The only tryptophan in FliW, the flagellar assembly factor from Clostridia, sat on a strand within the targeted surface, ringed by phenylalanines and other greasy side chains. Next to that patch ran a loop of very different character, carrying a glutamate and an aspartate between prolines. Any binder here had to satisfy both oil and charge.

Target, FliW: MKIETKFLGEIEFLKEDIIYFEEGLYGFTNMKEFILIINPEPDLPFHWLQSIVDEKLSFIVTSPFLFLDEYDFEVNDSIIEKLNIKTHEDIEIYSITVIPNEVKNTTINLKAPIIINKNNKKAKQLILNEDFPYKHSIFKKVNK

The starting binder was an antibody Fv, a heavy-chain and a light-chain variable domain: VH: EVQLVQSGAEVKKPGESLKISCKGSGYNFTDHSTHWVRQAPGQRLEWMGSISEKYDRTAYNQKFKDRFVFSLDTSVSTAYLQISSLKAEDTAVYYCARFEFWDNSYWGQGTTVTVSS VL: DIQMTQSPSSVSASVGDRVTITCSASQGIFSFLNWYQQKPGKAPKLLIYHGSSLVSGVPSRFSGSGSGTDFTLTISSLQPEDFATYYCQYYFVLPITFGGGTKLEIK

The two are predicted to dock like this:
């Protein structure tokens, strides 16, 4: 399967690469099918969550754990069952990243993380009960 | 301290081959890409491509997909650039580098390659 | 691929002068642009990353500005050690691209 992407050109993917969001993403509840394009450059912390339905729709995502020592939250039993999560090792967690023109003002959404079961490719964007910000600046943390 | 140390200068004839080494130290070599950059005399820097163990990935600039081969020996934290069927236009300084998103970049000292009859 | 157009290609200046070097990207790159200094026979040295962030140990007379497509490196008061070639670099999505360079020569 192939899709033309805005940032990476043509990307080939398999049916099993498709990540399914039964409830879509915030603001995009009808967009349910995505692929995660991992940046092949290990020194770059940003990846793409790309819609396979709308080739113009993609989100830049990152691991929140690169920017926080303590990013811990509870996943309730209904989410565990819905995503068929067996152990914590099944879970990948991503934060949607907003990069403005001045990259020093880049933020990540810690309040609404994306949870992916890497074994079955079922995913959900959560809204956490814990007091995390929607817009966490990543360069204030990195710039010591 | 992060360091990249390259093999010494090479003088070659057209049609020959060479292999440049780049030894990294002071960091976890397998967690980072090693990039290769060429600079012909009086010319701009040209990114040739990169290689990483972590993603088992080699990326070549399309200009350098022929005759140029990147490889790794992770047991000695060393990257290699092999050039076959050398041409006069391969005369250049070849750098290895580790680029980093968060902070500084790290470069080898360069390996001067001269290809002449 | 993103192309970086750097100008001027060379500039002749005196110690104490203010020098401005520009770099233009073929499309928007946010602030994912770096500035390097290279002296003859030496590897490039990173001065500025992410458009305007000064590398630790680089003198404050160097500054970077711009975002999107147009970027500027400024040296506020040239010193003898600043005579070198300067390159911009795009680094966020491969391939990495460099500008053509600006050779800064003593007048």
């Amino acid at each position: 399967m192939k899709i033309e992407t805005k940032f990476l050109g043509e990307i080939e993917f398999l049916k099993e690469d498709i990540i399914y969001f039964e409830e879509g993403l915030y603001g995009f509840t009808n967009m349910k099918e995505f692929i995660l394009i991992i940046n092949p450059e290990p020194d770059l912390p940003f990846h793409w969550l790309q819609s396979i339905v709308d080739e113009k729709l993609s989100f830049i995502v990152t691991s929140p754990f690169l920017f926080l020592d303590e990013y811990d939250f509870e996943v309730n039993d209904s989410i565990i069952e819905k995503l068929n999560i067996k152990t914590h090792e099944d879970i990948e967690i991503y934060s949607i990243t907003v990069i403005p023109n001045e990259v020093k003002n880049t933020t990540i959404n810690l309040k609404a993380p994306i949870i992916i079961n890497k074994n079955n490719k079922k995913a959900k964007q959560l809204i956490l009960n814990e007091d995390f910000p929607y817009k966490h600046s990543i360069f204030k943390k990195v710039n010591k | 301290e992060v360091q990249l140390v390259q093999s010494g200068a090479e003088v070659k004839k057209p049609g020959e081959s060479l292999k440049i080494s780049c030894k990294g130290s002071g960091y976890n070599f397998t967690d980072h890409s090693t990039h290769w950059v060429r600079q012909a005399p009086g010319q701009r820097l040209e990114w040739m491509g990169s290689i990483s163990e972590k993603y088992d990935r080699t990326a070549y600039n399309q200009k350098f997909k022929d005759r140029f081969v990147f490889s790794l020996d992770t047991s000695v934290s060393t990257a290699y650039l092999q050039i076959s069927s050398l041409k006069a236009e391969d005369t250049a300084v070849y750098y290895c580098a580790r680029f980093e998103f968060w902070d500084n970049s790290y470069w080898g000292q360069g390996t001067t390659v001269t290809v002449s009859s | 691929d993103i192309q970086m157009t750097q100008s001027p290609s060379s500039v002749s200046a005196s110690v104490g002068d203010r020098v401005t070097i520009t770099c233009s990207a073929s499309q928007g790159i946010f602030s994912f642009l770096n500035w390097y200094q290279q002296k003859p026979g030496k590897a490039p040295k990173l001065l500025i990353y992410h458009g305007s962030s000064l590398v630790s140990g680089v003198p404050s007379r160097f500054s970077g500005s711009g975002s999107g497509t147009d970027f500027t490196l400024t040296i506020s008061s040239l010193q003898p050690e600043d005579f070198a070639t300067y390159y911009c670099q795009y680094y966020f999505v491969l391939p990495i691209t460099f500008g053509g360079g600006t050779k800064l020569e003593i007048k």

Residues are numbered sequentially along each chain. The structures were predicted, and the binding outcomes were calls computed from those predictions, not laboratory measurements.

In the starting model, light-chain Phe92 and Val93 covered the target's Trp48. Heavy-chain Phe101 and Trp102 lay against Leu44, Pro45, Phe46, Phe67 and Phe139. Heavy-chain His32, Ser33 and His35 hydrogen-bonded to Glu41 and Asp43, and light-chain Phe30, Ser31 and Phe32 met the loop from Ile99 to Val103.

## Round 1: heavy-chain Phe101 to Asn, light-chain Phe92 to Tyr

With heavy-chain Phe101 to Asn and light-chain Phe92 to Tyr applied, binding to the target was presumably much reduced, and the template stayed as it was. Heavy-chain Phe101, in CDR-H3, had rested on the target's Leu44, Phe46 and Phe139; light-chain Phe92, in CDR-L3, had covered Phe46, Trp48, Ile60 and Ile99. The model of the variant was too uncertain to show replacement contacts. Both edits put polar groups into greasy surroundings, a likely handicap, though their shares could not be separated.

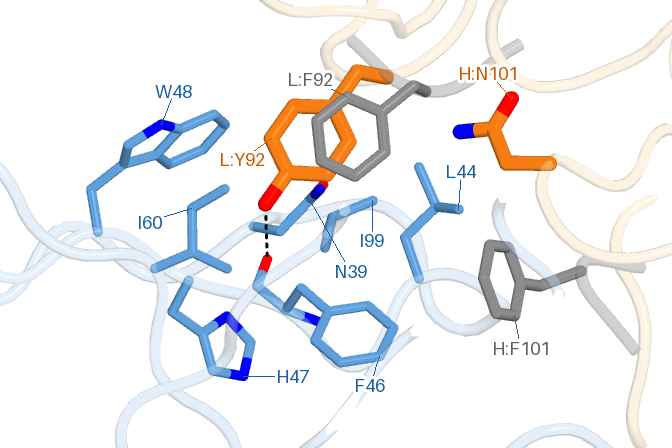
Light-chain Phe92 to Tyr and heavy-chain Phe101 to Asn, with the old side chains gray, the new ones orange and target residues including Phe46, Trp48 and Ile99 blue. The close-ups each come from a single predicted structure, whose polar contacts are dashed; the text counts only contacts that most of the models share.

## Round 2: heavy-chain Arg98 to Ser, light-chain Phe30 to Thr

In comparison to the template, the binder carrying heavy-chain Arg98 to Ser and light-chain Phe30 to Thr showed a large predicted loss of affinity, so neither edit was kept. Arg98, in CDR-H3, had no steady contact in the starting model, while Phe30, in CDR-L1, lay against the target's Ile99. No reliable pose emerged for the pair. One plausible cost was the loss of arginine's positive charge near the acidic Glu41 and Asp43.

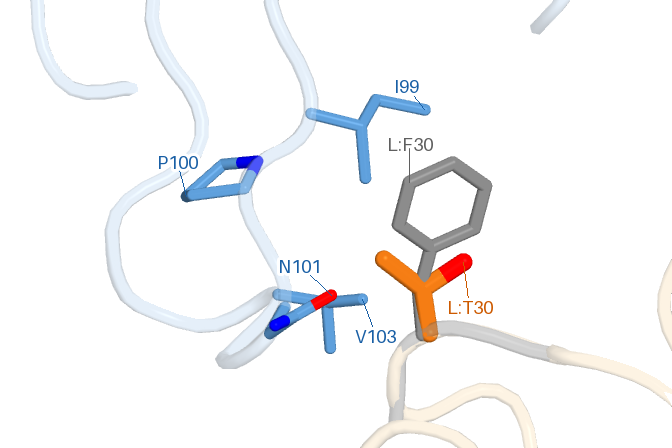
Light-chain Phe30 to Thr, laid onto the earlier design's pose, near target residues Ile99, Asn101 and Val103.

## Round 3: heavy-chain Ser52 to Met, light-chain Phe92 to Tyr

If heavy-chain Ser52 to Met and light-chain Phe92 to Tyr were engineered into this binder, the target would be expected to find it a much looser partner. The template was retained. Ser52, in CDR-H2, had touched the target's Pro42, and Phe92 had sat over Phe46 and Trp48. The new contacts could not be read with confidence. Tyrosine's hydroxyl may again have been unwelcome among greasy neighbors, but the bulkier methionine could equally have been at fault.

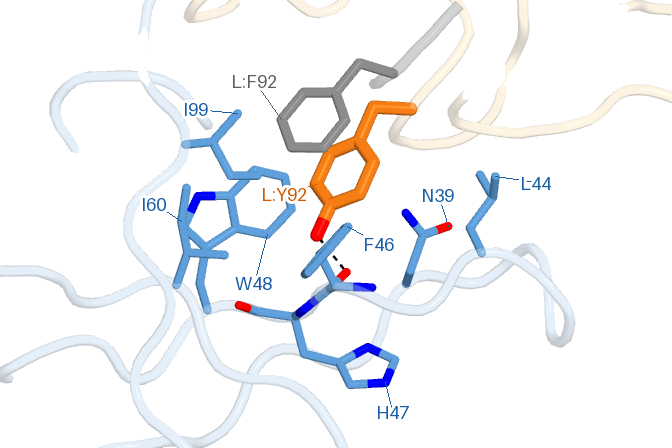
Light-chain Phe92 to Tyr, with target residues including Asn39, Phe46 and Trp48.

## Round 4: heavy-chain Ser50 to Asp, light-chain Phe30 to Met

Heavy-chain Ser50 to Asp with light-chain Phe30 to Met was probably a much worse binder, and the template did not change. Ser50, in CDR-H2, had only skirted the target's Glu41, and Phe30 had rested on Ile99. The variant's placement was unreliable. An aspartate close to Glu41 would bring two negative charges together, which may explain part of the predicted loss; the effect of methionine could not be isolated.

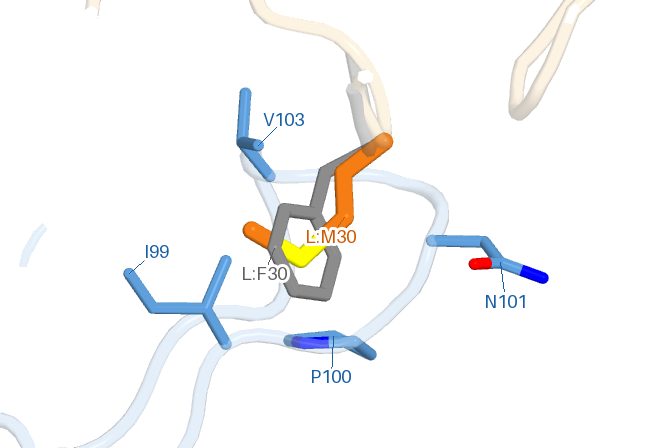
Light-chain Phe30 to Met, laid onto the earlier design's pose, near target residues Ile99, Pro100 and Asn101.

## Round 5: heavy-chain His35 to Tyr, heavy-chain Tyr55 to Thr

The modelled consequence of heavy-chain His35 to Tyr and heavy-chain Tyr55 to Thr for complex formation was a large loss, and both edits were dropped. His35, in CDR-H1, had hydrogen-bonded to the target's Glu41; Tyr55, in CDR-H2, had lain on Pro42. Neither replacement could be placed dependably. Threonine is far smaller than tyrosine and probably covered the proline less well, though the change at His35 may have mattered as much.

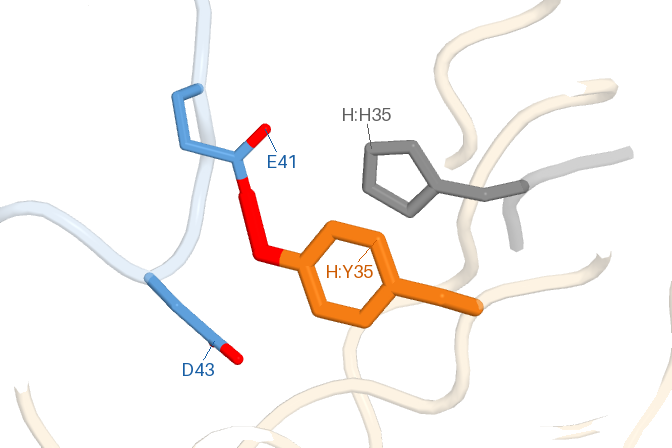
Heavy-chain His35 to Tyr, with target residues Glu41 and Asp43.

## Round 6: heavy-chain Asp31 to Leu, light-chain Phe30 to Gly

With heavy-chain Asp31 to Leu and light-chain Phe30 to Gly applied, binding to the target was presumably maintained. With no gain to carry forward, the template stood. Asp31, in CDR-H1, had made only a loose approach to the target's Pro42, and Leu31 made a similarly loose one to Asp43. Gly30 gave up the packing on Ile99 and gained no steady contact. Either that packing had contributed little, or leucine had offset its loss; the pair could not say which.

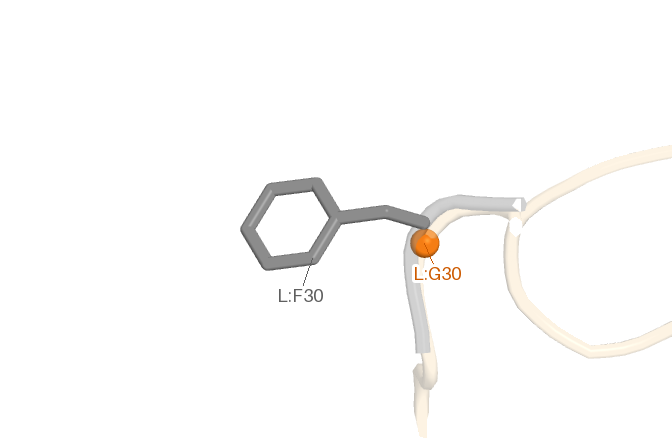
Light-chain Phe30 to Gly, with the old binder laid onto the new pose and no target residue close enough to be drawn.

## Round 7: heavy-chain Phe101 to Lys, light-chain Phe92 to Tyr

In comparison to the template, the binder carrying heavy-chain Phe101 to Lys and light-chain Phe92 to Tyr showed a large predicted loss of affinity, and neither edit was adopted. Phe101 had filled a space beside the target's Leu44, Phe46 and Phe139, with Phe92 over Phe46 and Trp48. No trustworthy pose was available afterward. A charged lysine is a poor substitute for an aromatic ring in such greasy company, which probably contributed.

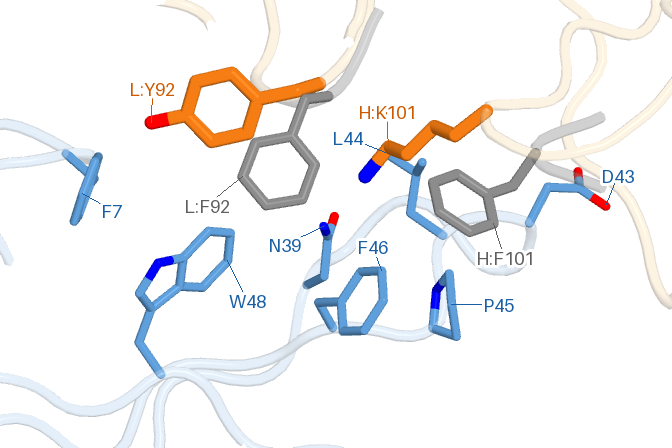
Light-chain Phe92 to Tyr and heavy-chain Phe101 to Lys, laid onto the earlier design's pose, with target residues including Asp43, Leu44, Phe46 and Trp48.

## Round 8: light-chain Phe30 to Ile, light-chain Ser31 to Thr

If light-chain Phe30 to Ile and light-chain Ser31 to Thr were engineered into this binder, the target would be expected to find it a much tighter partner. Both edits were carried forward as the new template. Ile30 kept the packing on the target's Ile99 and added Asn101. Ser31 had hydrogen-bonded through its side chain to the backbone of Asn101 and packed on Val103; Thr31 instead packed on Glu102 and hydrogen-bonded to the backbone of Val103. Elsewhere, heavy-chain Phe101 gained a backbone-to-backbone hydrogen bond with Asp43 and packing on Val103, while light-chain Phe32 reached Phe46. Threonine's extra methyl may have helped by adding nonpolar surface, but the edits were not tested apart.

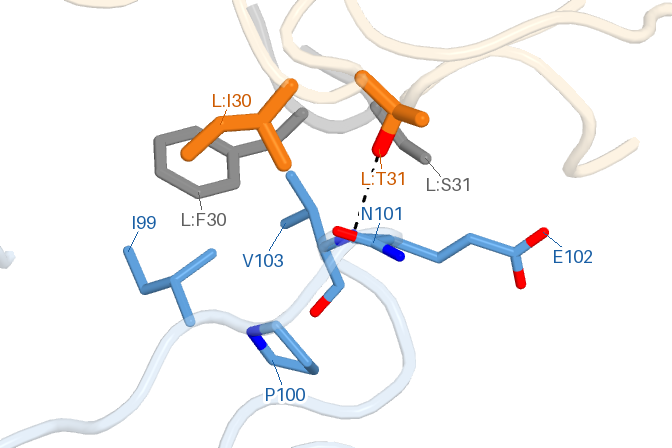
Light-chain Phe30 to Ile and Ser31 to Thr, with target residues including Ile99, Asn101, Glu102 and Val103.

## Round 9: light-chain Ile30 to Met, light-chain Tyr91 to Val

Light-chain Ile30 to Met with light-chain Tyr91 to Val was probably a much worse binder, so the template kept Ile30 and Tyr91. Met30 left the target's Ile99 and Asn101 for Ile60. Tyr91, in CDR-L3, had hydrogen-bonded to Glu41 and packed on it and Leu44; Val91 held nothing steadily. Heavy-chain Lys54 and Tyr55 also lost packing on Pro42 and Ile38, respectively. Valine's side chain cannot hydrogen-bond to Glu41, a likely part of the loss.

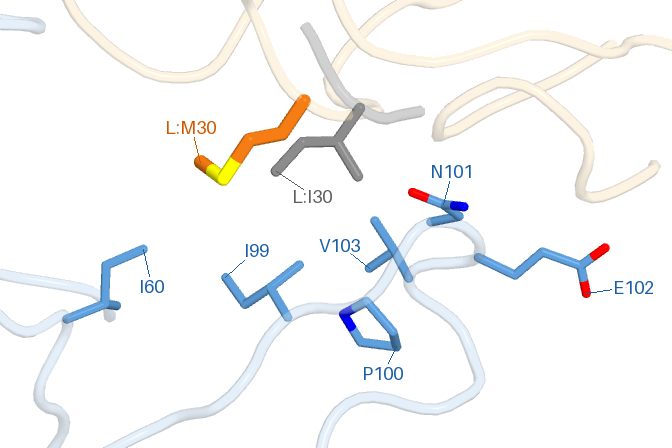
Light-chain Ile30 to Met, with target residues including Ile60, Ile99 and Asn101.

## Round 10: heavy-chain Asp31 to Gly, light-chain Ile30 to Val

The modelled consequence of heavy-chain Asp31 to Gly and light-chain Ile30 to Val for complex formation was a large loss, and the template was unchanged. Asp31 had been only loosely near the target's Pro42, while Ile30 packed on Ile99 and Asn101. The variant's pose was too doubtful to compare. Valine is only slightly smaller than isoleucine, and the known contacts do not explain so large a predicted drop.

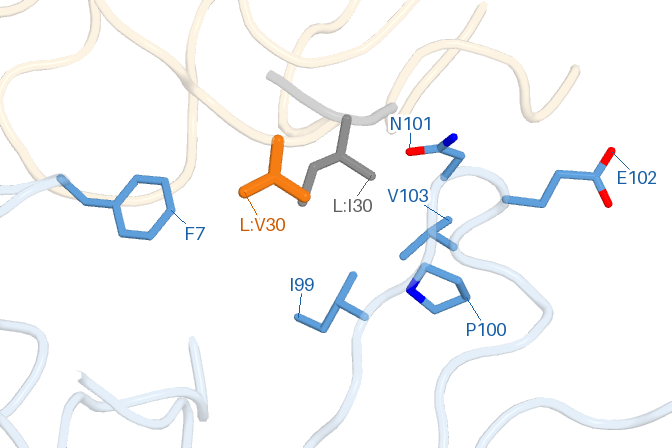
Light-chain Ile30 to Val, with target residues including Phe7, Ile99, Asn101 and Val103.

## Round 11: light-chain Phe32 to Tyr, light-chain Ser52 to Ala

With light-chain Phe32 to Tyr and light-chain Ser52 to Ala applied, binding to the target was presumably much reduced, and the template kept its original residues. Phe32, in CDR-L1, had packed on the target's Phe46, Ile99 and Val103; Ser52, in CDR-L2, had merely come near Lys104. The replacements had no dependable placement. The more plausible culprit was tyrosine's added hydroxyl in a nonpolar pocket, although the pairing leaves this unproven.

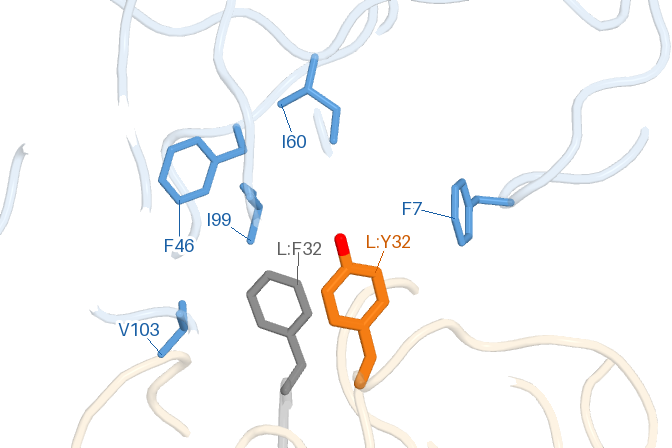
Light-chain Phe32 to Tyr, with target residues including Phe46, Ile99 and Val103.

## Round 12: heavy-chain Trp102 to Ser, light-chain Phe92 to Ile

In comparison to the template, the binder carrying heavy-chain Trp102 to Ser and light-chain Phe92 to Ile showed a plain predicted loss of affinity, and both edits were discarded. Trp102, in CDR-H3, had covered the target's Phe67, Ile138 and Phe139; Ser102 held none of them. Ile92 kept its backbone hydrogen bond to Asn39 and its packing on Phe46 but lost Trp48. Heavy-chain Phe101 also lost its backbone link to Asp43. Small, polar serine probably could not replace tryptophan's broad greasy surface.

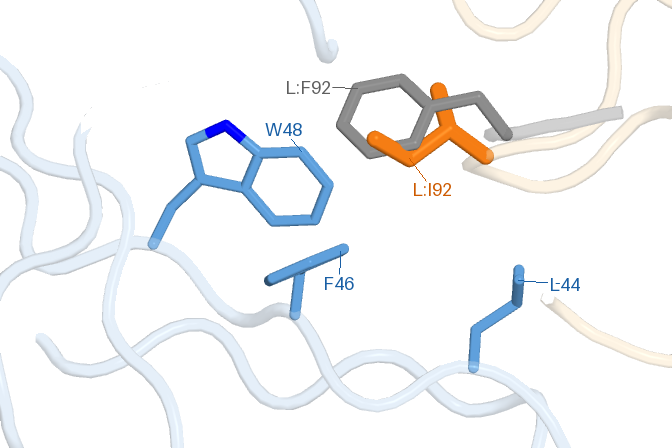
Light-chain Phe92 to Ile, with target residues Leu44, Phe46 and Trp48.

## Round 13: light-chain Phe32 to Pro, light-chain Tyr91 to Pro

If light-chain Phe32 to Pro and light-chain Tyr91 to Pro were engineered into this binder, the target would be expected to find it a much looser partner. The template remained in place. Phe32 had packed on the target's Phe46, Ile99 and Val103, and Tyr91 had hydrogen-bonded to Glu41 while touching Leu44. The new arrangement could not be modelled confidently. Losing two aromatic side chains at once likely removed much of the useful surface.

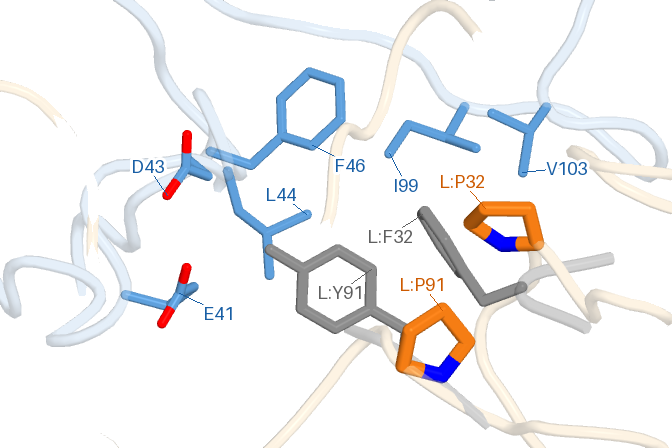
Light-chain Phe32 to Pro and Tyr91 to Pro, laid onto the earlier design's pose, with target residues including Glu41, Leu44, Phe46 and Ile99.

## Round 14: heavy-chain Ser33 to Gly, heavy-chain Glu100 to Ser

Heavy-chain Ser33 to Gly with heavy-chain Glu100 to Ser was probably a better binder, by a plain margin, and both edits entered the template. Ser33, in CDR-H1, had hydrogen-bonded to the target's Glu41 and packed on Pro42; Gly33 gave those up but kept the backbone hydrogen bond to Asp43. At position 100, in CDR-H3, both glutamate and serine were only loosely near Asp43. Light-chain Phe92 gained packing on Phe7. Removing a negative charge near Asp43 may have eased repulsion, though the edits' shares remain unknown.

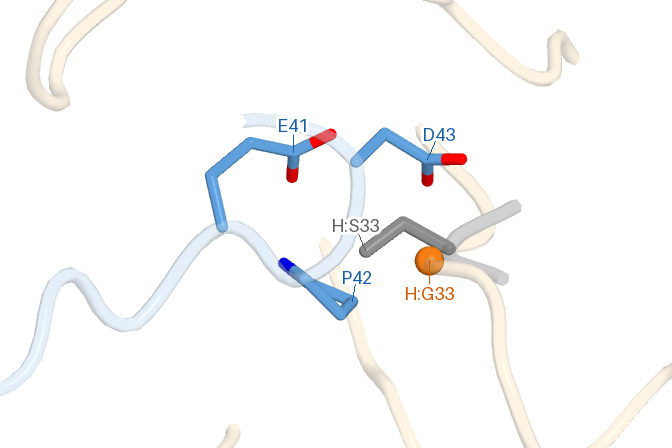
Heavy-chain Ser33 to Gly, with target residues Glu41, Pro42 and Asp43.

## Round 15: heavy-chain Arg98 to Gly, light-chain Tyr91 to Glu

The modelled consequence of heavy-chain Arg98 to Gly and light-chain Tyr91 to Glu for complex formation was a plain loss, and the template was kept. Arg98 had formed a salt bridge with the target's Asp43, which Gly98 could not make. Glu91 stayed only loosely near Glu41 and Leu44, without tyrosine's hydrogen bond. New light-chain contacts with Phe7 and Asn101 did not compensate. Together the edits removed a positive charge and added a negative one beside an acidic loop, a likely reason for the decline.

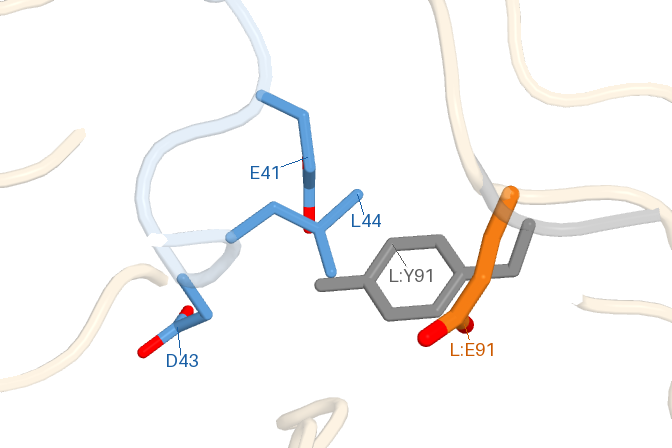
Light-chain Tyr91 to Glu, with target residues Glu41, Asp43 and Leu44.

The design that ranked highest was the one from round 14. It combined light-chain Phe30 to Ile and Ser31 to Thr with heavy-chain Ser33 to Gly and Glu100 to Ser, and was predicted to bind far better than the start: VH: EVQLVQSGAEVKKPGESLKISCKGSGYNFTDHGTHWVRQAPGQRLEWMGSISEKYDRTAYNQKFKDRFVFSLDTSVSTAYLQISSLKAEDTAVYYCARFSFWDNSYWGQGTTVTVSS VL: DIQMTQSPSSVSASVGDRVTITCSASQGIITFLNWYQQKPGKAPKLLIYHGSSLVSGVPSRFSGSGSGTDFTLTISSLQPEDFATYYCQYYFVLPITFGGGTKLEIK

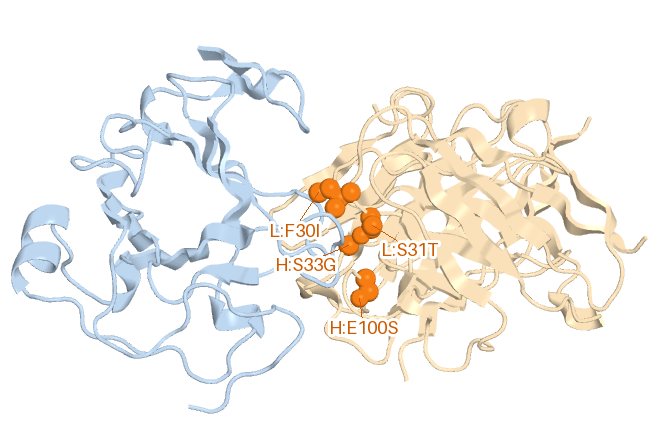
The whole final complex, with the target pale blue, the binder pale orange and the side chains that differ from the start shown as orange spheres.

## What this target wants from a binder

The predictions favored aromatic side chains against the greasy patch: heavy-chain Phe101 and Trp102, with light-chain Phe32 and Phe92. Polar, charged or smaller replacements there always appeared in losing pairs, so the pattern was consistent but individual costs were not isolated.

Around the target's Glu41 and Asp43, they favored positive charge and hydrogen-bonding groups: heavy-chain Arg98 and His35, and light-chain Tyr91. New acids at heavy-chain position 50 or light-chain position 91 are best avoided, while replacing heavy-chain Glu100 with serine belonged to a winning pair. Heavy-chain position 33 seemed to need only its backbone contact with Asp43.

Facing the loop from Ile99 to Val103, isoleucine at light-chain position 30 beside threonine at 31 was the favored combination. Methionine and valine at position 30 came only with losses, always alongside another edit, whereas glycine was tolerated in the starting design. That position therefore deserves testing with single edits before any firm rule is drawn.